Nanobody variants against a Roseivirga DUF5004 domain-containing protein

The target is a DUF5004 domain-containing protein from Roseivirga, possibly a single domain of it: MRRLNLKHIVLCLVLAVWSCNSGSDEEPTEQELVVKALTKTWGIAPGRSVVFQGLDASVFWADFELSFTDRRSFTVSGVPSGYDDVWPASGTFTFPDPKDPNLIERNDGVFIKIEITSETRVELVFELNDTGGSAFGTSGNYRFMLASGS

The starting nanobody, numbered sequentially like the target, is: QVQLQESGGGLVQAGGSLRLSCTTSGRINDNWLFSWFRQAPGEEREFVGAIMRKQEGAYYADSVKGRFTISRDNAKNTFYLQMNSLKTEDTAVYYCAAQDLATSSRFSDFAYWGQGTQVTVSS

All structures and binding outcomes here are predictions, with no experimental measurements behind them.

Round 1 makes S104->N in the nanobody's CDR3, and the variant is predicted to grip the target far more loosely than its parent, the starting design. S104 only grazes target F60, and with asparagine there the binder cannot be placed reliably. The larger amide may not fit, though so faint a contact does little to explain the size of the loss. S104 stays.

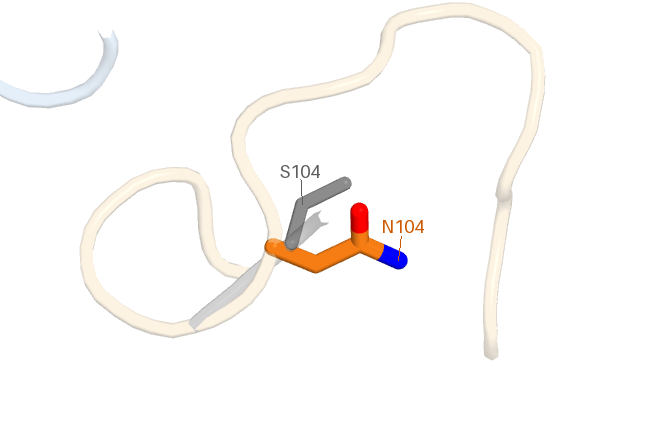
S104->N overlaid on the parent's pose, with the old side chain gray and the new one orange; target residues are blue in close-ups, but none is near enough to appear here. Throughout, dashed lines are the polar contacts of just the one model drawn; the description keeps to bonds found in a majority of the models.

In round 2, the CDR3 variant L101->Y probably binds the target far worse. L101 lies lightly against target D56, V59 and F60, whereas the tyrosine variant has no dependable bound structure. A light contact need not mean spare room, and a rigid phenol ring may be too bulky for this spot. The parent is unchanged.

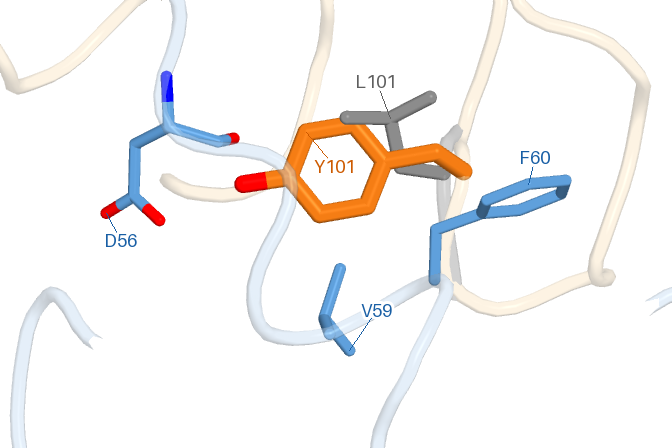
L101->Y overlaid on the parent's pose, beside target D56, V59 and F60.

For round 3, the model estimates that F107->V in CDR3 greatly diminishes binding. F107 nestles among target F52, L55, A57, F60 and F136, while its backbone hydrogen-bonds to target Y83. No convincing complex emerges with valine. It is also hydrophobic, but it is short and branches next to the backbone, so it probably cannot fill this nonpolar pocket. The mutation is dropped.

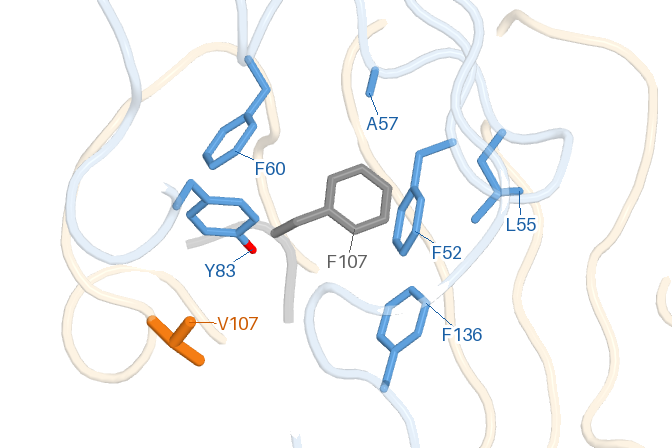
F107->V overlaid on the parent's pose, among target F52, L55, A57, F60, Y83 and F136.

Round 4 tests Y59->H + F107->N, whose affinity is estimated to be far lower than the parent's. Binder Y59, in CDR2, hydrogen-bonds to target Q53 and rests against Q53 and L55. The variant's placement is uncertain. Histidine may fall short of those partners, and asparagine would put a polar amide in the hydrophobic pocket, but the two effects cannot be separated. Neither mutation is kept.

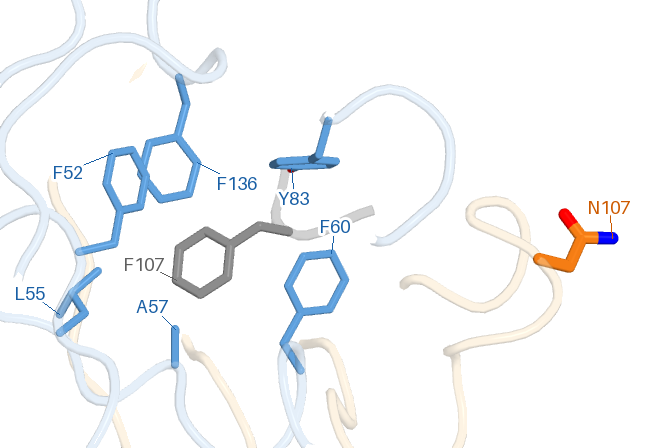
F107->N overlaid on the parent's pose, with target F52, L55, A57, F60, Y83 and F136.

In round 5, S105->K in CDR3 is predicted to boost binding. The serine brushes target F60, P80 and S81, and the lysine brushes F60, S81 and Y83. Elsewhere, binder M52 in CDR2 comes to rest on target L55. The lysine forms no salt bridge, and its faint contacts do not explain the gain, which may come from a small shift in how the binder sits. This variant becomes the parent.

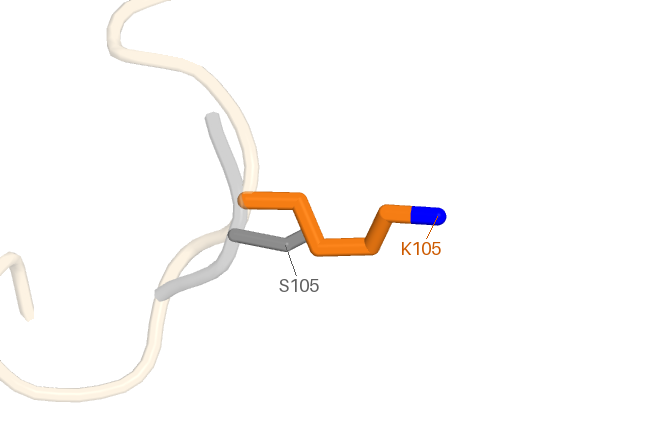
S105->K, with no target residue near enough to be drawn.

Round 6 evaluates N31->V + M52->H, and the computed call on binding is strongly unfavorable. In the parent, N31 of CDR1 leans on target V59 and M52 on target L55. The double variant finds no clear docking position. Replacing a flexible, nonpolar methionine with a polar ring could spoil the fit against leucine, or valine could distort CDR1. Both mutations are discarded.

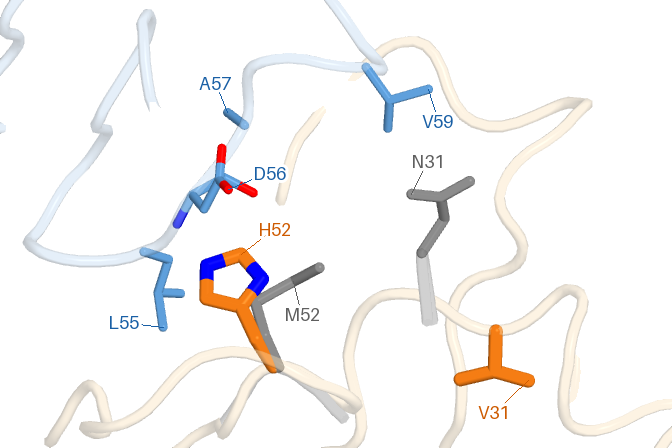
N31->V + M52->H overlaid on the parent's pose, near target L55, D56, A57 and V59.

Once round 7 makes A102->V + F107->E in CDR3, the binder is expected to hold the target far more loosely than the parent does. A102 has only a glancing contact with target V59, and the variant's contacts cannot be assigned. Burying a charged glutamate in the nonpolar pocket around binder position 107 is the likelier cause, although the valine may contribute. The parent stands.

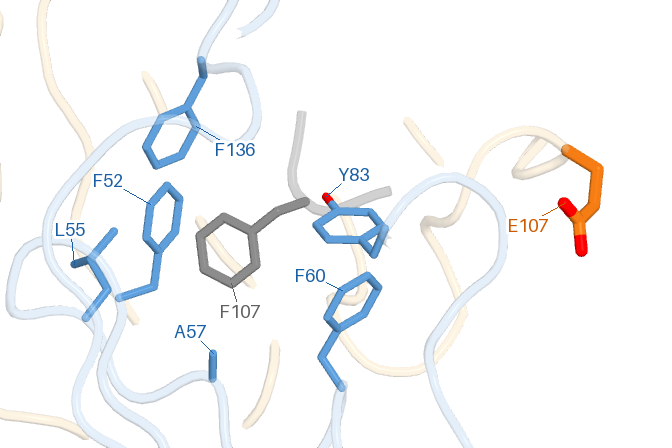
F107->E overlaid on the parent's pose, surrounded by target F52, L55, A57, F60, Y83 and F136.

The F107->I variant of round 8 probably binds far worse. The phenylalanine's broad contact with the pocket gives way to a complex too uncertain to interpret. Isoleucine is strongly hydrophobic, so that property alone appears insufficient. Like valine, it branches at the beta carbon, which may limit its reach or disturb the backbone hydrogen bond to target Y83. The mutation is not carried forward.

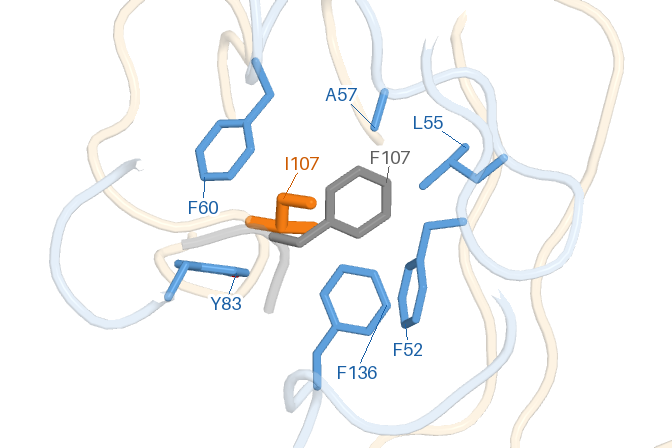
F107->I, shown with target F52, L55, A57, F60, Y83 and F136.

For round 9, the model estimates that S108->D in CDR3 strengthens binding. S108 sits against target F136, and the aspartate keeps that contact while extending to G137. No salt bridge appears, so the benefit plausibly comes from a closer fit along this target loop, where glycine leaves the backbone accessible to a short polar side chain. D108 joins K105 in the parent.

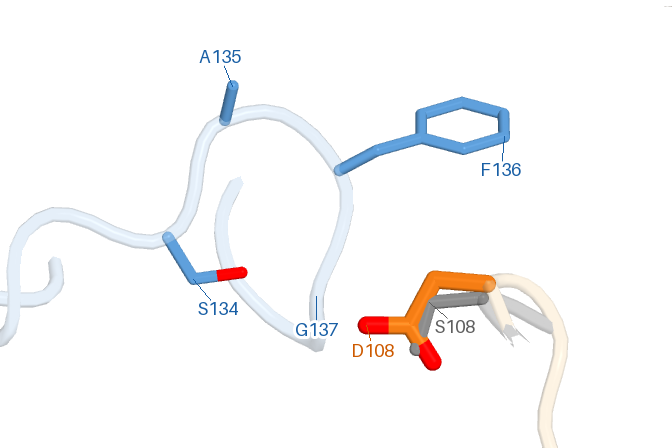
S108->D beside target S134, A135, F136 and G137.

Round 10 tests L33->V + Q55->R, with an affinity estimated to be far below the parent's. In this parent, L33 of CDR1 skims target L55 and F136. Binder Q55, in CDR2, hydrogen-bonds to the backbone of target G54 and D56 and lies against L55. The variant has no trustworthy bound arrangement. Arginine is longer and lacks glutamine's acceptor oxygen, while valine has less reach than leucine, so either could be responsible. Neither is adopted.

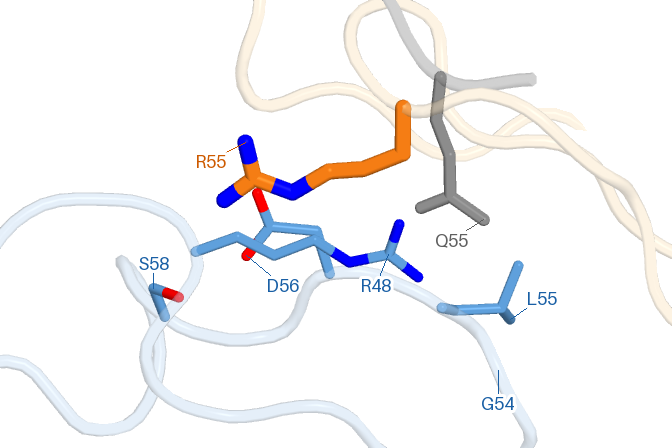
Q55->R overlaid on the parent's pose, near target R48, G54, L55, D56 and S58.

In round 11, Q55->W alone is predicted to reduce binding. The tryptophan settles against target R48, but gives up the hydrogen bonds to the G54 and D56 backbone and the contact with L55. An indole against arginine seems a poor trade for an amide that pairs with the exposed backbone of a loop. The binder keeps Q55.

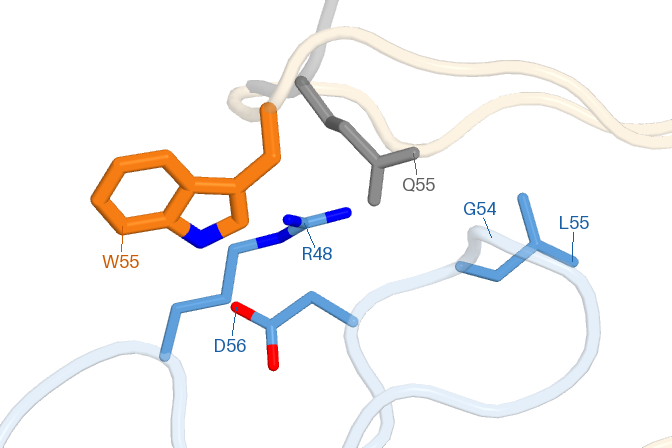
Q55->W with target R48, G54, L55 and D56.

Round 12 evaluates F107->M + D109->E in CDR3, and the computed call on binding is favorable. M107 retains the packing with target F52, A57 and F60 and the backbone hydrogen bond to Y83, but not the packing with L55 and F136. Binder position 109 has no lasting target contact before or after. In CDR2, binder K54 now meets target D56, and Y59 gains a hydrogen bond to the backbone of target A135.

Methionine is long, nonpolar and unbranched, so it may enter the pocket in a way that valine and isoleucine cannot, while letting CDR2 settle closer. E109 could also act through the shape of CDR3, and neither mutation can take the credit alone. Both pass into the parent.

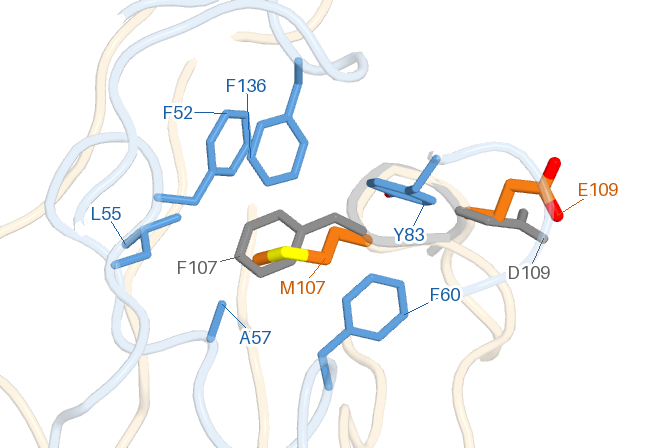
F107->M + D109->E, with target F52, L55, A57, F60, Y83 and F136.

With D108->P in round 13, the binder is expected to grip far more loosely than the parent. D108 lies along target F136 and G137, and the proline variant cannot be docked with any certainty. Proline removes a backbone NH and restricts the chain directly beside M107, which could bend this part of CDR3 out of its binding shape. D108 stays.

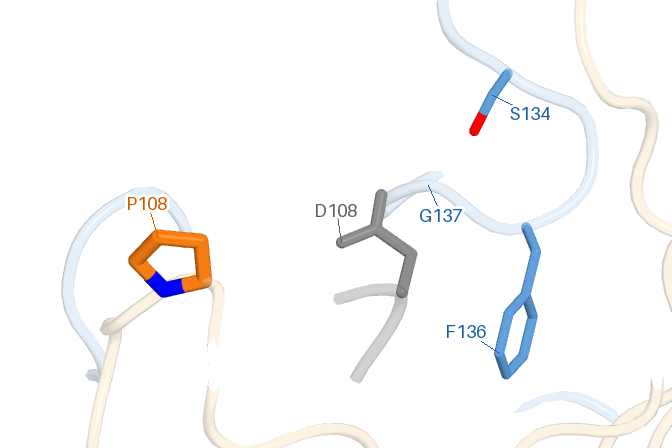
D108->P overlaid on the parent's pose, beside target S134, F136 and G137.

The L33->H variant of round 14 probably binds far worse. In the current parent, L33 presses on target F136, as do binder F47, Y59, D108 and F110. With histidine, the binding mode is unresolved. A flat, polar imidazole is presumably a poor substitute for leucine in the largely nonpolar lining around that ring. The mutation is set aside.

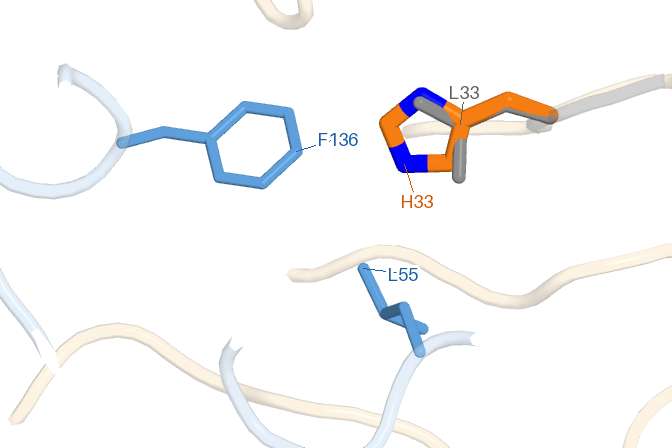
L33->H overlaid on the parent's pose, next to target L55 and F136.

For round 15, the model estimates that K54->T + D108->I sharply diminishes binding. Binder K54 lies against target D56 and forms a salt bridge with it, which a short, neutral threonine cannot reproduce. Isoleucine also puts a branched hydrocarbon where D108 follows target F136 and G137. Both are plausible costs, but the variant yields no reliable structure and neither mutation is tested alone. The parent is retained.

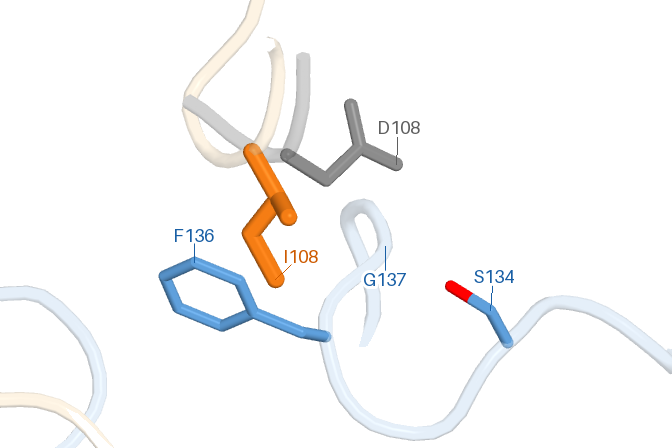
D108->I overlaid on the parent's pose, with target S134, F136 and G137.

Round 16 tests L101->M + S104->W, and its estimated affinity is far lower than the parent's. L101 grazes target D56, A57, V59 and F60, and S104 just reaches F60. Where the variant would sit is unclear. Since even asparagine at 104 fares badly in round 1, crowding by tryptophan is a reasonable guess, and the effect of M101 remains unknown. Both mutations are dropped.

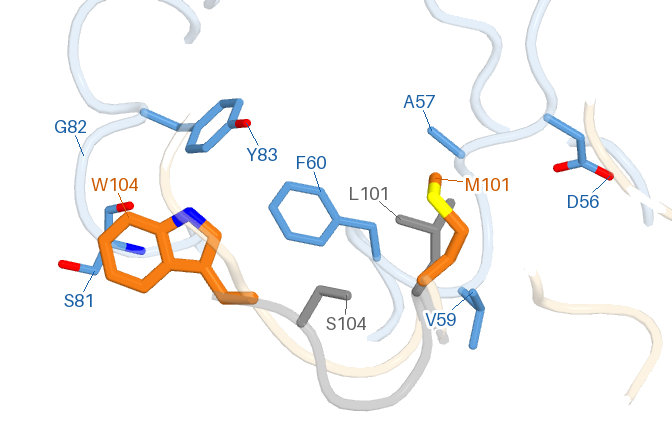
L101->M + S104->W overlaid on the parent's pose, near target D56, A57, V59, F60, S81, G82 and Y83.

In round 17, L33->S is predicted to reduce binding greatly. Serine loses the leucine's contact with target F136 and makes no stable one of its own. The loss extends to CDR2, where binder K54 no longer touches or forms a salt bridge with target D56, and Y59 loses its hydrogen bond to the target A135 backbone. This suggests that leucine's nonpolar bulk both covers F136 and helps seat the neighboring loop. L33 stays.

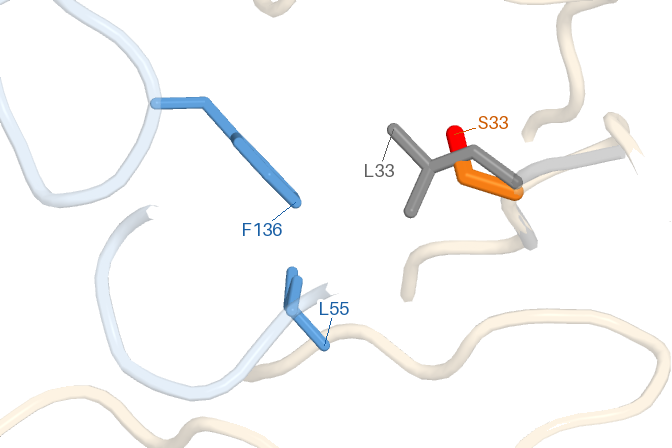
L33->S beside target L55 and F136.

Round 18 evaluates Y59->T + L101->W, and the computed call on binding is strongly unfavorable. Binder Y59 spans target Q53, L55 and F136, with hydrogen bonds to Q53 and the A135 backbone. The variant has no well-defined position on the target. Threonine is probably too short to bridge these two target loops, and tryptophan at 101 may crowd the interface, as proposed for tyrosine in round 2. Neither is kept.

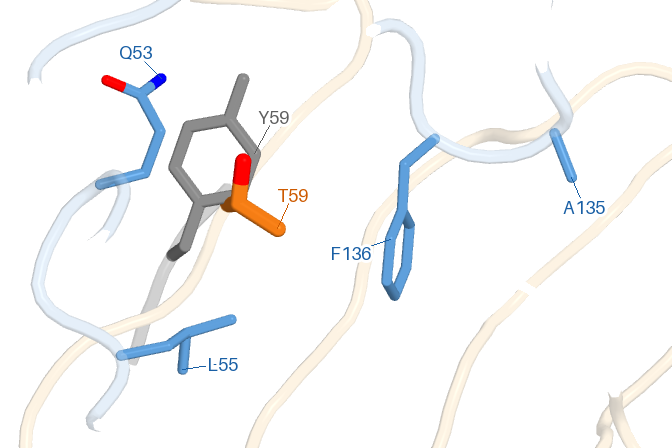
Y59->T with target Q53, L55, A135 and F136.

The best design overall is the round 12 variant, which carries S105->K + F107->M + S108->D + D109->E. It is predicted to bind far better than the start, with a confidently modelled interface.

Its sequence is: QVQLQESGGGLVQAGGSLRLSCTTSGRINDNWLFSWFRQAPGEEREFVGAIMRKQEGAYYADSVKGRFTISRDNAKNTFYLQMNSLKTEDTAVYYCAAQDLATSKRMDEFAYWGQGTQVTVSS

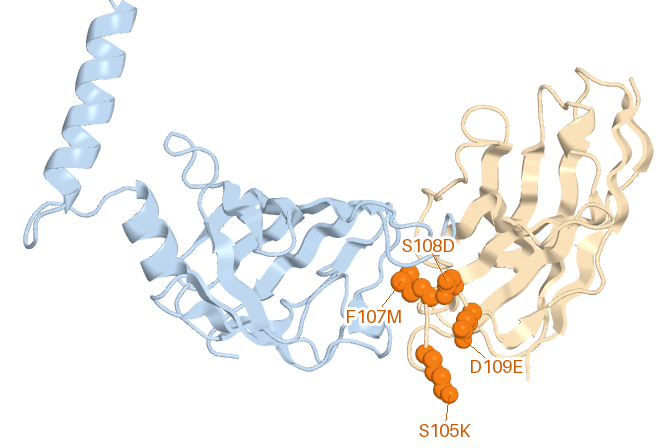
The whole final complex, with the target pale blue, the binder pale orange and the side chains that differ from the start as orange spheres.

The predictions favor a binder that engages two hydrophobic features of this target. The pocket formed by target F52, A57 and F60 takes a long nonpolar side chain at binder position 107, whose backbone bonds to target Y83. Phenylalanine serves, and methionine paired with E109 ranks higher. Target F136 is in turn surrounded by binder L33, framework F47, Y59, D108 and F110. Here leucine is preferred at 33, and aspartate over serine at 108.

Around these features, the favored design uses CDR2 for polar contacts: a positive K54 for target D56, the Q55 amide for the backbone of target G54 and D56, and the Y59 phenol between target Q53 and A135. Lysine is preferred to serine at binder position 105, for reasons the contacts leave open. Binder N31 and R106 rest on target V59 and Y83 respectively, though their individual contributions, like those of F47 and F110, are untested.

The predictions argue against beta-branched residues at binder position 107, histidine or serine at 33, proline at 108, tryptophan at 55, tyrosine at 101 and asparagine at 104. Polar or charged residues at 107, smaller ones at 59 and loss of the charge at 54 also look unfavorable, although that evidence comes only from paired mutations. L101 and S104 make only light contact, yet every variant that enlarges them is predicted to bind far worse, so they are best not treated as free space.